# Nanobody design against an Oceanobacillus AbrB/MazE/SpoVT family protein

The target was an AbrB/MazE/SpoVT family DNA-binding domain-containing protein from Oceanobacillus.

Target sequence: MKCETITLPNKRDQLTNTGIICKLNKRMTITIPKKIRKRLSLMAGDEVAISMIAKSNELIIRKVIEDTLDNKMIINEKGAIRIPIELRRFLSLENGDLFLLNLKDHGPFISLKKLSK

Starting nanobody, numbered sequentially along the chain: EVQLVESGGGLVQAGGSLRLFCAASGFTVSKNIMAWLRQAPGKRREWVALILPSGSTHYADSVKDRFTISRDNAKNTVSLQMNSLKPEDTAIYFCARLRINEPALWGQGTQVTVSS

A model of the two together, with the target as the first chain:
């Protein structure tokens, strides 16, 4: 797809990274949809760094390409990532919590914005 | 069959207001996650506002306190009240039904143009 050309969606062809809802399960993991994993070249066994933006109730997930002291987690075979206990406590995460998934413009970062009940 | 049809777009001056409507058929809006997204020329589609079945609402930072999402369960519609419009709000606005880990249902979009 060329950078200079934008194909406006019809209702079925534009199932992309926008408008995706993720759910925190009982094991405190969130599954990243396959389309998103393919776009970001995330494979089972890859390390991801997880950080938080407290003021907006967001989790930021990025692929680890170089050494970092950030919380690192492993993507499992189903594409799921366990959320570190520190972040779960700070955001008061519970089983069934919903997140709006977005991709950030300036990098291969996943944003998960927690939706309140 | 399920469908979403947006309306209410148009040309408006900066500082003005506009109200968008989304009529749903084939499913009940109050039992679904309903959202508005937008796509400006040359930009990625971004989320704007959403409303959960519980009635809880969420907004992108760029529109918070200016836009209000609501629904009318009797008419099975979702609307977006847009106040204090800026040229940066110029985009095609889409109504959507979101599902967990499933493709969203989209409308065809309605153009909003904010002139300075």
């Amino acid at each position: 797809m060329k950078c200079e050309t934008i194909t406006l969606p019809n209702k079925r062809d534009q199932l992309t990274n926008t408008g995706i809802i993720c759910k925190l399960n009982k094991r405190m993991t969130i599954t990243i949809p396959k389309k998103i994993r393919k776009r970001l070249s995330l494979m089972a066994g890859d390390e991801v760094a997880i950080s938080m933006i407290a003021k907006s109730n967001e989790l930021i997930i990025r692929k680890v390409i170089e050494d970092t002291l950030d919380n690192k987690m492993i993507i499992n075979e189903k594409g799921a990532i366990r959320i570190p206990i520190e972040l779960r406590r700070f955001l008061s995460l519970e089983n069934g919590d919903l997140f709006l998934l977005n991709l950030k413009d300036h990098g291969p970062f996943i944003s998960l914005k927690k939706l309140s009940k | 069959e399920v469908q979403l049809v947006e309306s209410g777009g148009g040309l408006v001056q900066a500082g003005g207001s506009l109200r968008l409507f989304c009529a749903a058929s084939g499913f009940t809006v109050s039992k679904n996650i309903m959202a508005w997204l937008r796509q400006a020329p040359g930009k990625r589609r971004e989320w704007v506002a959403l409303i959960l079945p519980s009635g809880s609402t969420h907004y992108a930072d760029s529109v918070k306190d200016r836009f209000t999402i609501s629904r009318d369960n009797a008419k099975n519609t979702v609307s977006l009240q847009m106040n204090s419009l800026k040229p940066e709000d110029t985009a095609i606005y889409f109504c959507a039904r979101l599902r967990i880990n499933e493709p969203a249902l989209w409308g065809q979009g309605t153009q909003v143009t904010v002139s300075s």

All structures and outcomes here were predicted computationally, and none was tested by experiment.

## CDR3 and the target strand around Ile21

Trial 1 made I100V and A104S in the binder's CDR3, and the bottom line was poorer predicted binding than the starting design, the initial reference. Ile100 had rested against target Ile21 and Lys23, while Ala104 had no lasting contact. The variant could not be placed reliably on the target, so neither the shorter Val nor the more polar Ser could be singled out.

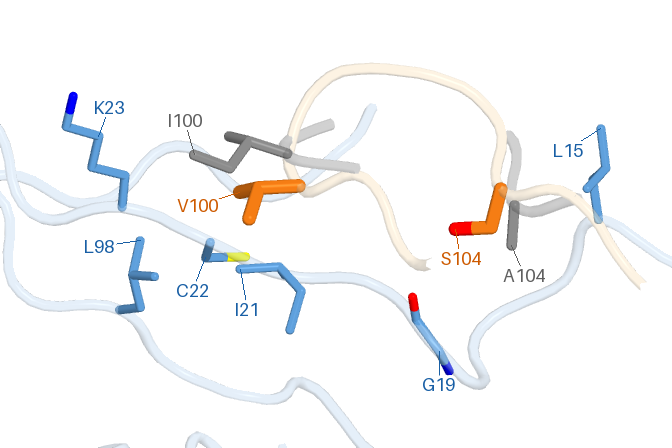
I100V and A104S laid onto the earlier design's pose near target Ile21 and Lys23, with old side chains gray, new ones orange and target residues blue. In every panel, a dashed line is a polar contact in that particular model; a bond that most other predictions lack is treated as absent in the text.

With N101Q and E102R in trial 2, binding was predicted to be better, and the pair entered the reference. Binder Asn101 had formed a backbone-to-backbone hydrogen bond with target Ile21. In a shifted pose, the longer Gln kept that bond, hydrogen-bonded to the backbone of target Thr31 and lay against Thr31 and Pro33. The added reach plausibly helped, but the charge reversal at 102 may also have counted, although neither Glu nor Arg held a consistent contact.

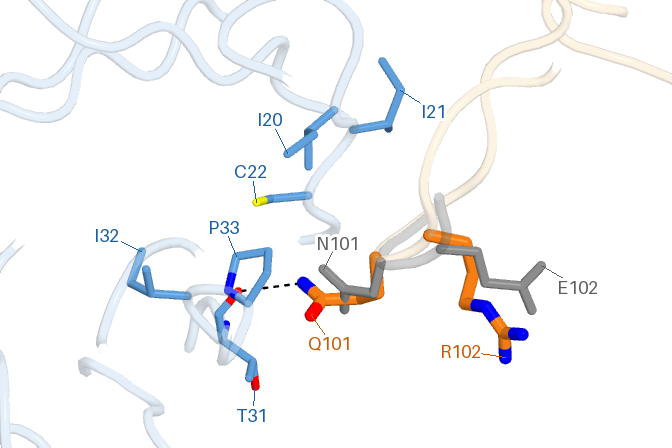
N101Q and E102R near target Ile21, Thr31 and Pro33.

In summary, L98W with I100Y in trial 3 was a large predicted setback. Binder Leu98 had covered target Gly19 and Ile21, and binder Ile100 had met target Ile21, Lys23 and Leu98. With aromatic rings at both positions, no dependable binding pose emerged. Together they may have been too bulky to fit around Ile21.

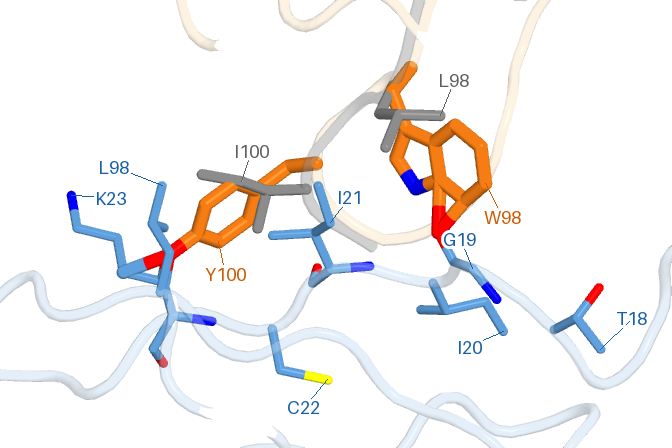
L98W and I100Y near target Gly19, Ile21 and Lys23.

For R99D and L105F in trial 4, the bottom line was much poorer predicted binding. Binder Arg99 had only grazed target Ile21, and binder Leu105 had no persistent contact, yet the variant's placement became uncertain. The contacts did not explain this, though a reversed charge or an added ring could have changed the shape of CDR3.

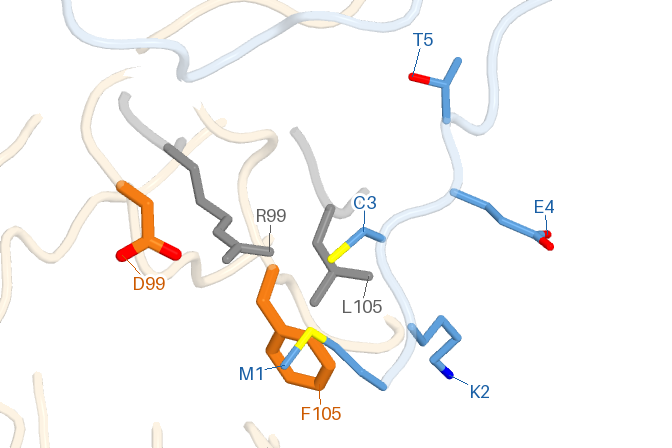
R99D and L105F, with target residues Met1 to Thr5 drawn.

When trial 5 introduced L98I and I100F, binding was expected to be far poorer. The reference's aliphatic contacts around target Ile21 gave way to a complex that could not be modelled with confidence. Ile branches closer to the backbone than Leu, and Phe is larger and flatter than Ile, so hydrophobicity alone appeared insufficient here.

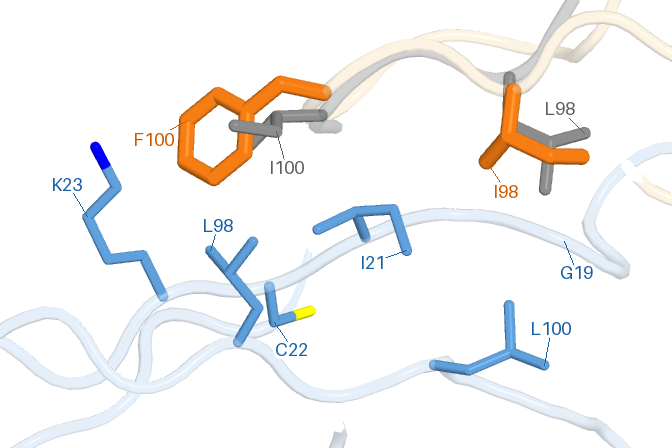
L98I and I100F near target Gly19, Ile21 and Lys23.

## CDR2, the target's C-terminus and the CDR3 contacts

Trial 6, L52F in CDR2, amounted to a predicted setback. Binder Leu52 had brushed target Leu115 and Ser116, whereas Phe sat firmly against target Leu98 and Leu115. However, the pose moved, binder Ser56 lost its hydrogen bond to the backbone of target Ser116, and binder Gln101 no longer lay against target Thr31. The ring seemed to gain local packing at the expense of the wider fit.

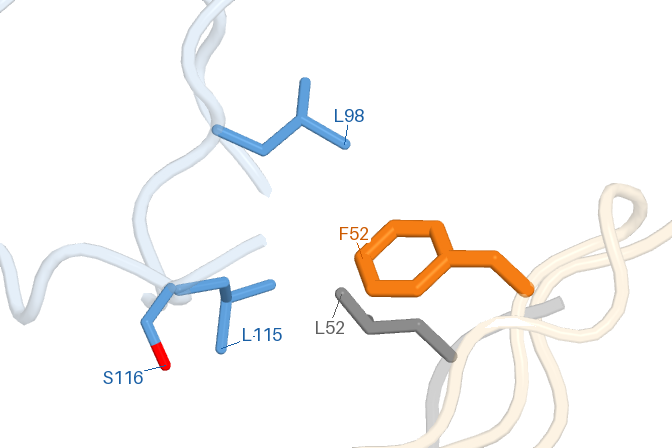
L52F near target Leu98, Leu115 and Ser116.

The bottom line on H58Y and Q101Y in trial 7 was improved predicted binding, and both were carried forward. In CDR2, Tyr58 gave up the histidine's hydrogen bond to the backbone of target Ser116 but extended its packing from Leu115 and Ser116 to Lys117. In CDR3, Tyr101 kept the backbone bonds to target Ile21 and Thr31, added one to Lys23, and lay against Cys22 and Thr31, leaving Pro33.

Elsewhere, binder Arg44 gained contact with target Gln14 and Leu15, and binder Leu52 with target Leu98, while binder Ser56 lost its bond to Ser116. Tyrosine's broad ring and polar tip may have suited these surfaces of mixed side chains and exposed backbone, but the two substitutions were not separated.

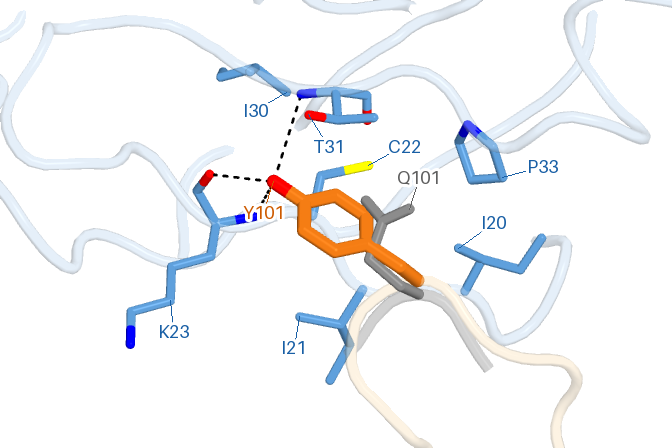
Q101Y near target Ile21, Cys22, Lys23 and Thr31.

With L98M alone in trial 8, binding was expected to be better, and binder Met98 joined the reference. It covered target Gly19 and Ile21 just as Leu had, so no new partner accounted for the gain. The unbranched, flexible Met may have settled more closely over Gly19, where the lack of a side chain leaves the target's backbone exposed.

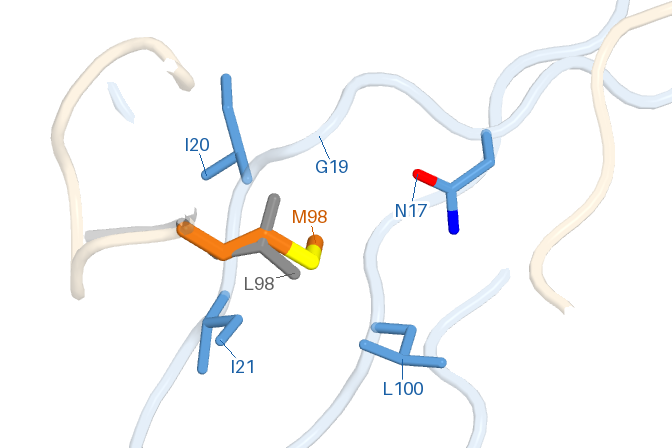
L98M near target Gly19 and Ile21.

The summary for S56Y and T57S in trial 9 was a predicted setback. At binder position 56, Tyr touched target Lys117 as lightly as Ser had. Binder Thr57 had hydrogen-bonded to Lys117 through its backbone, and Ser57 made no sustained contact. The β-branched Thr may have helped hold that backbone in position, although Tyr56 could also have disturbed it.

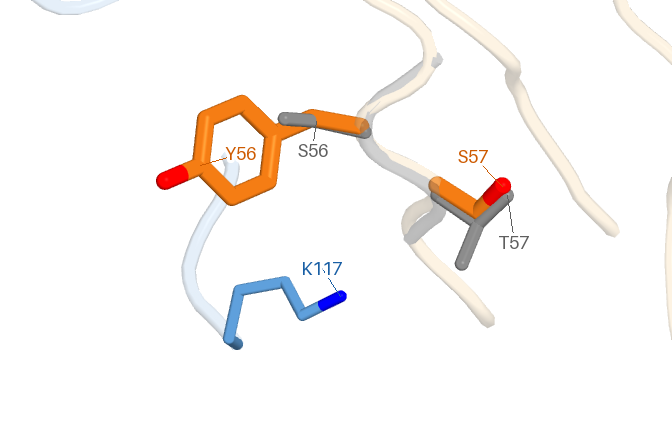
S56Y and T57S near target Lys117.

For Y58N and I100V in trial 10, the bottom line was essentially unchanged predicted binding, and the reference stood. Binder Asn58 stayed against target Leu115 and traded the ring's other packing for a hydrogen bond to the Ser116 backbone. Binder Val100 kept target Ile21 but lost Lys23 and Leu98.

As the pose shifted, binder Ser56 regained its bond to Ser116 and met Lys117, binder Trp47 exchanged target Leu115 for Lys113, and binder Arg44 left target Gln14 and Leu15. Gains and losses apparently balanced. Val100 was thus tolerable in this setting, despite the result of trial 1.

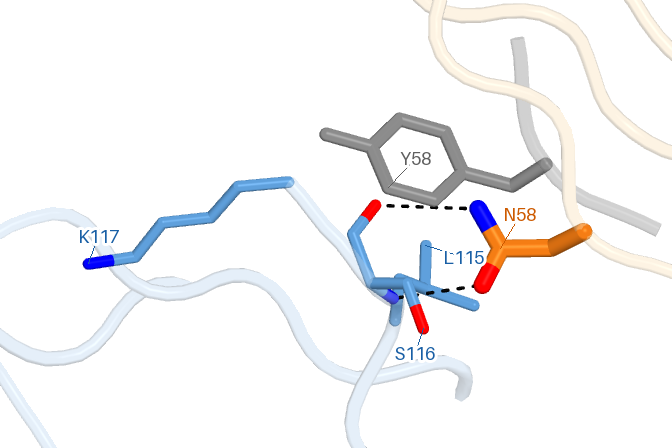
Y58N near target Leu115, Ser116 and Lys117.

## CDR3 residues at the edge of the interface

When trial 11 combined S56I and R102E, binding was predicted to be far poorer. Binder Ile56 lost the serine's faint contact with target Lys117, while binder Glu102 skimmed target Gly19 and Ile20 as Arg had. The clearer losses were in the framework, where Arg44 left target Thr16 and Arg45 lost its hydrogen bonds to the backbone of target Asn17. Together with trial 2, this suggested that a negative charge at 102 was unfavorable, though neither trial isolated it.

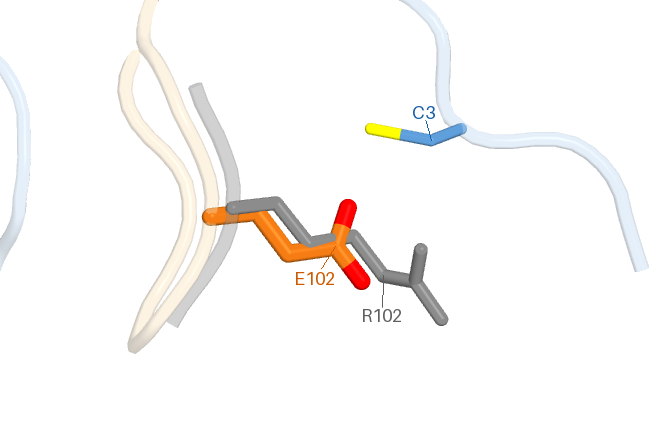
R102E, with the old binder laid onto the new pose and target Cys3 drawn.

Trial 12, R99F, came out as a predicted setback. Binder Arg99 had been only marginally in contact with target Ile21. Phe99 formed a backbone-to-backbone hydrogen bond with it, and binder Ala104 formed another with target Gly19, but binder Ile100 lost target Leu98. The new bonds involved main-chain atoms, which suggested that CDR3 had rearranged with no benefit from the ring itself.

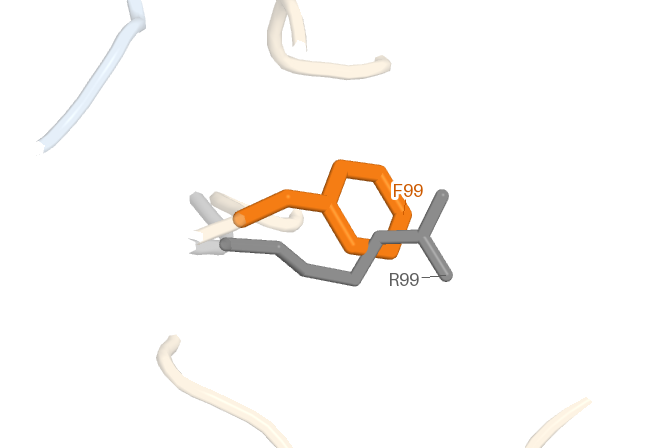
R99F, with no target residue close enough to be drawn.

The bottom line on R99A and R102K in trial 13 was comparable predicted binding, and neither was kept. Binder Ala99 still grazed target Ile21, and binder Lys102 still grazed target Gly19 and Ile20. The long, charged side chain at 99 therefore seemed dispensable, at least alongside Lys102, which preserved the positive charge at its own position.

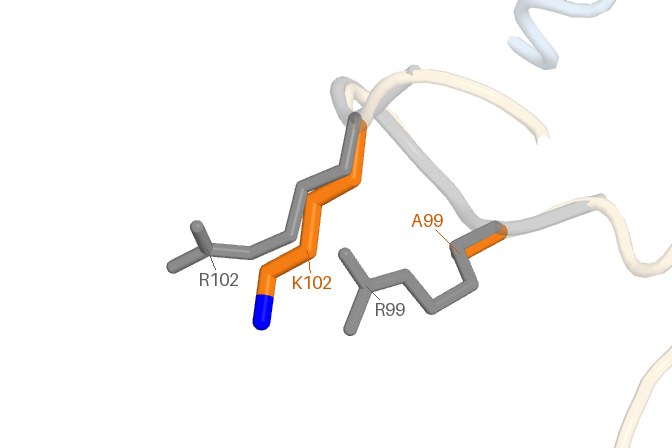
R99A and R102K, with no target residue close enough to be drawn.

With R99T in trial 14, binding was expected to be much poorer. Binder Thr99 had the same slight contact with target Ile21 as Arg, so the contacts offered no explanation. Since Ala had been tolerated, lost length or charge was an unlikely sole cause. Branching next to the backbone may have altered the conformation of CDR3.

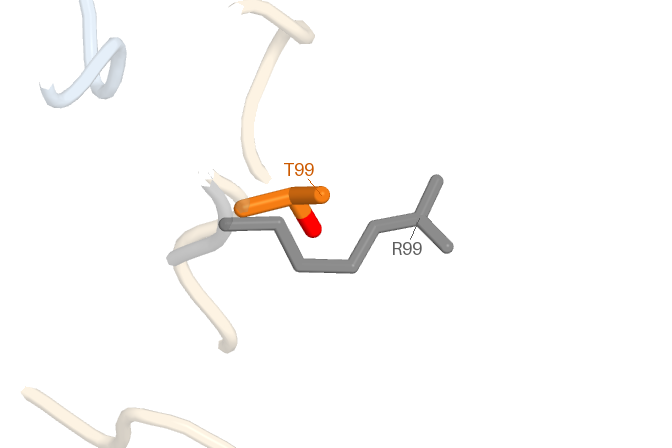
R99T, with no target residue close enough to be drawn.

## The target's Gly19 loop, Lys35 and C-terminus

In summary, P103D with A104P in trial 15 was a predicted improvement and became the reference. Binder Pro103 had made no stable contact, whereas Asp103 formed a salt bridge with Lys35 on a target helix. Binder Pro104 lay against target Gly19, as Ala had. The new charge pair was the most visible gain, but moving the proline along by one position may also have stiffened CDR3 in a useful shape.

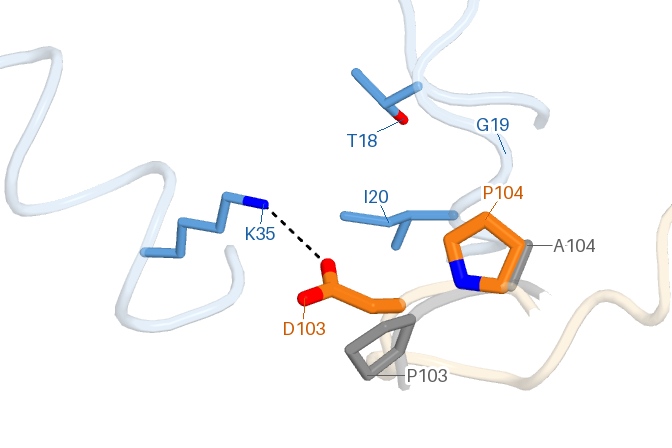
P103D and A104P near target Gly19 and Lys35.

For Y58F and M98H in trial 16, the bottom line was far poorer predicted binding. Lacking the hydroxyl, binder Phe58 kept target Leu115 and Ser116 but lost Lys117. Binder His98 still covered target Gly19 and Ile21 and added a hydrogen bond to the Gly19 backbone.

The pose changed, bringing binder Trp47 to target Lys113 and binder Leu52 to target Leu115. Meanwhile, framework Leu37 lost target Asn17, Arg45 lost a hydrogen bond to it, and Arg44 lost target Gln14. A rigid, polar ring at 98 may have pushed the framework off this loop, though Phe58 could have contributed.

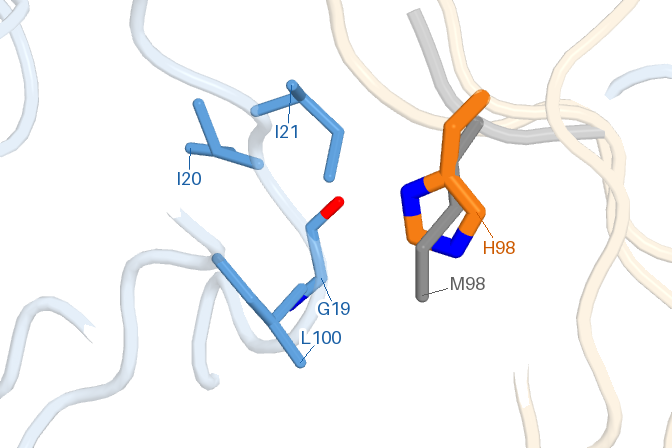
M98H near target Gly19 and Ile21, with the old binder laid onto the new pose.

When trial 17 made T57V and P104I, binding was predicted to be poorer. Binder Val57 lost the backbone hydrogen bond to target Lys117, and binder Ile104 only brushed target Thr18 and Gly19, where Pro had sat against Gly19.

In the altered pose, framework Leu37 moved from target Asn17 to Thr18, Arg45 also met Thr18, and Trp47 gained a backbone bond with Asn17, while Arg44 lost target Gln14 and Thr16. Both Ser and Val at 57 had now lost Lys117, hinting that threonine's branch and hydroxyl mattered together, although each came with another substitution.

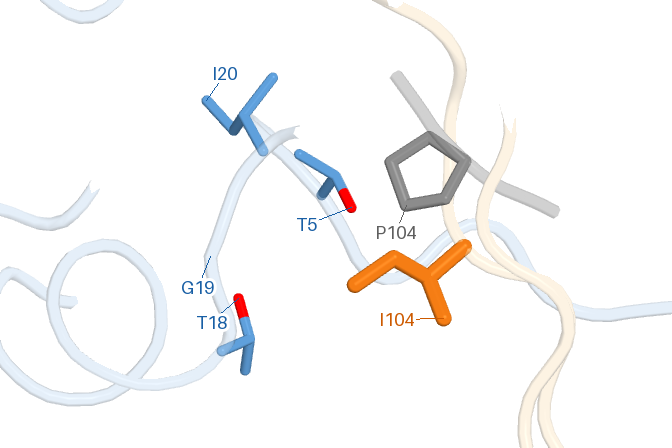
P104I near target Thr18, Gly19 and Ile20.

The summary for M98L and R99V in trial 18 was a predicted setback. Binder Leu98 covered the same target Gly19 and Ile21 as Met, but this reversed the favorable substitution of trial 8. Binder Val99 grazed only target Ile21, where Arg had also skimmed Gly19 and Ile20. Val is β-branched like Thr, so either substitution could have contributed.

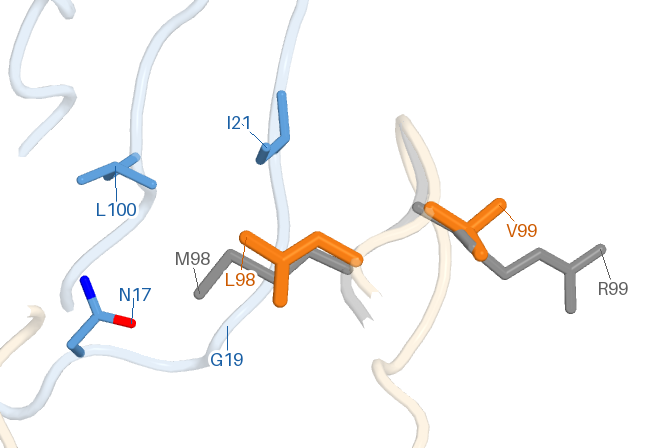
M98L and R99V near target Gly19 and Ile21.

## What the predictions favored for this target

The best design was the reference from trial 15, carrying H58Y, L98M, N101Y, E102R, P103D and A104P. Its interface was modelled with confidence, and its predicted binding was far better than the starting design's.

Final sequence: EVQLVESGGGLVQAGGSLRLFCAASGFTVSKNIMAWLRQAPGKRREWVALILPSGSTYYADSVKDRFTISRDNAKNTVSLQMNSLKPEDTAIYFCARMRIYRDPLWGQGTQVTVSS

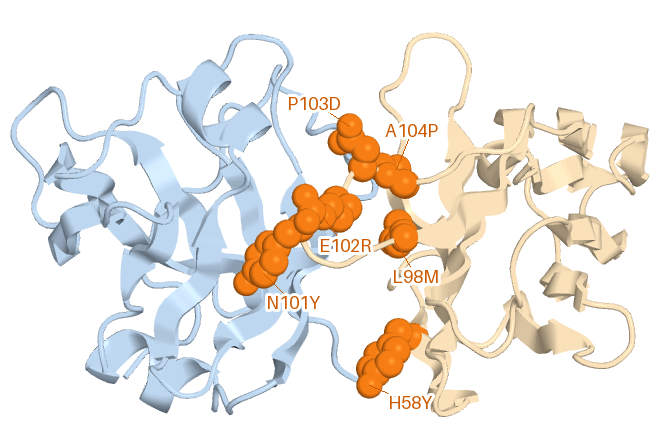
The whole final complex, with the target pale blue, the binder pale orange and side chains that differ from the start as orange spheres.

The predictions favored a CDR3 fitted closely around target Gly19 to Lys23. This meant flexible Met at binder position 98, an aliphatic residue such as Ile at 100, and Tyr at 101, pairing its backbone with target Ile21 and reaching Cys22, Lys23 and Thr31. They also favored a positive residue at 102, Asp103 opposite target Lys35, and compact Pro104 against Gly19. Of the retained substitutions, only L98M was tested alone.

At the target's C-terminus, the favored binder residues were Thr57, bonded to Lys117, and Tyr58 along Leu115 to Lys117, with Asn58 a possible alternative. Binder Trp47, Leu50 and Leu52 supplied hydrophobic contact with target Leu98, Leu100 and Leu115. Framework Leu37, Arg44 and Arg45 held the target loop from Gln14 to Asn17, and Arg44 formed a salt bridge with target Asp105. These framework residues were never varied, but several poorer variants loosened their hold.

The predictions disfavored Phe at binder position 52 and Thr or Phe at 99. On the weaker evidence of paired substitutions, they also disfavored aromatic rings at 98 or 100, Ile at 98 or 104, bulky residues at 56, replacement of Thr57, Asp or Val at 99, and Glu at 102. An added local contact often brought no predicted benefit when contacts elsewhere in the interface were lost.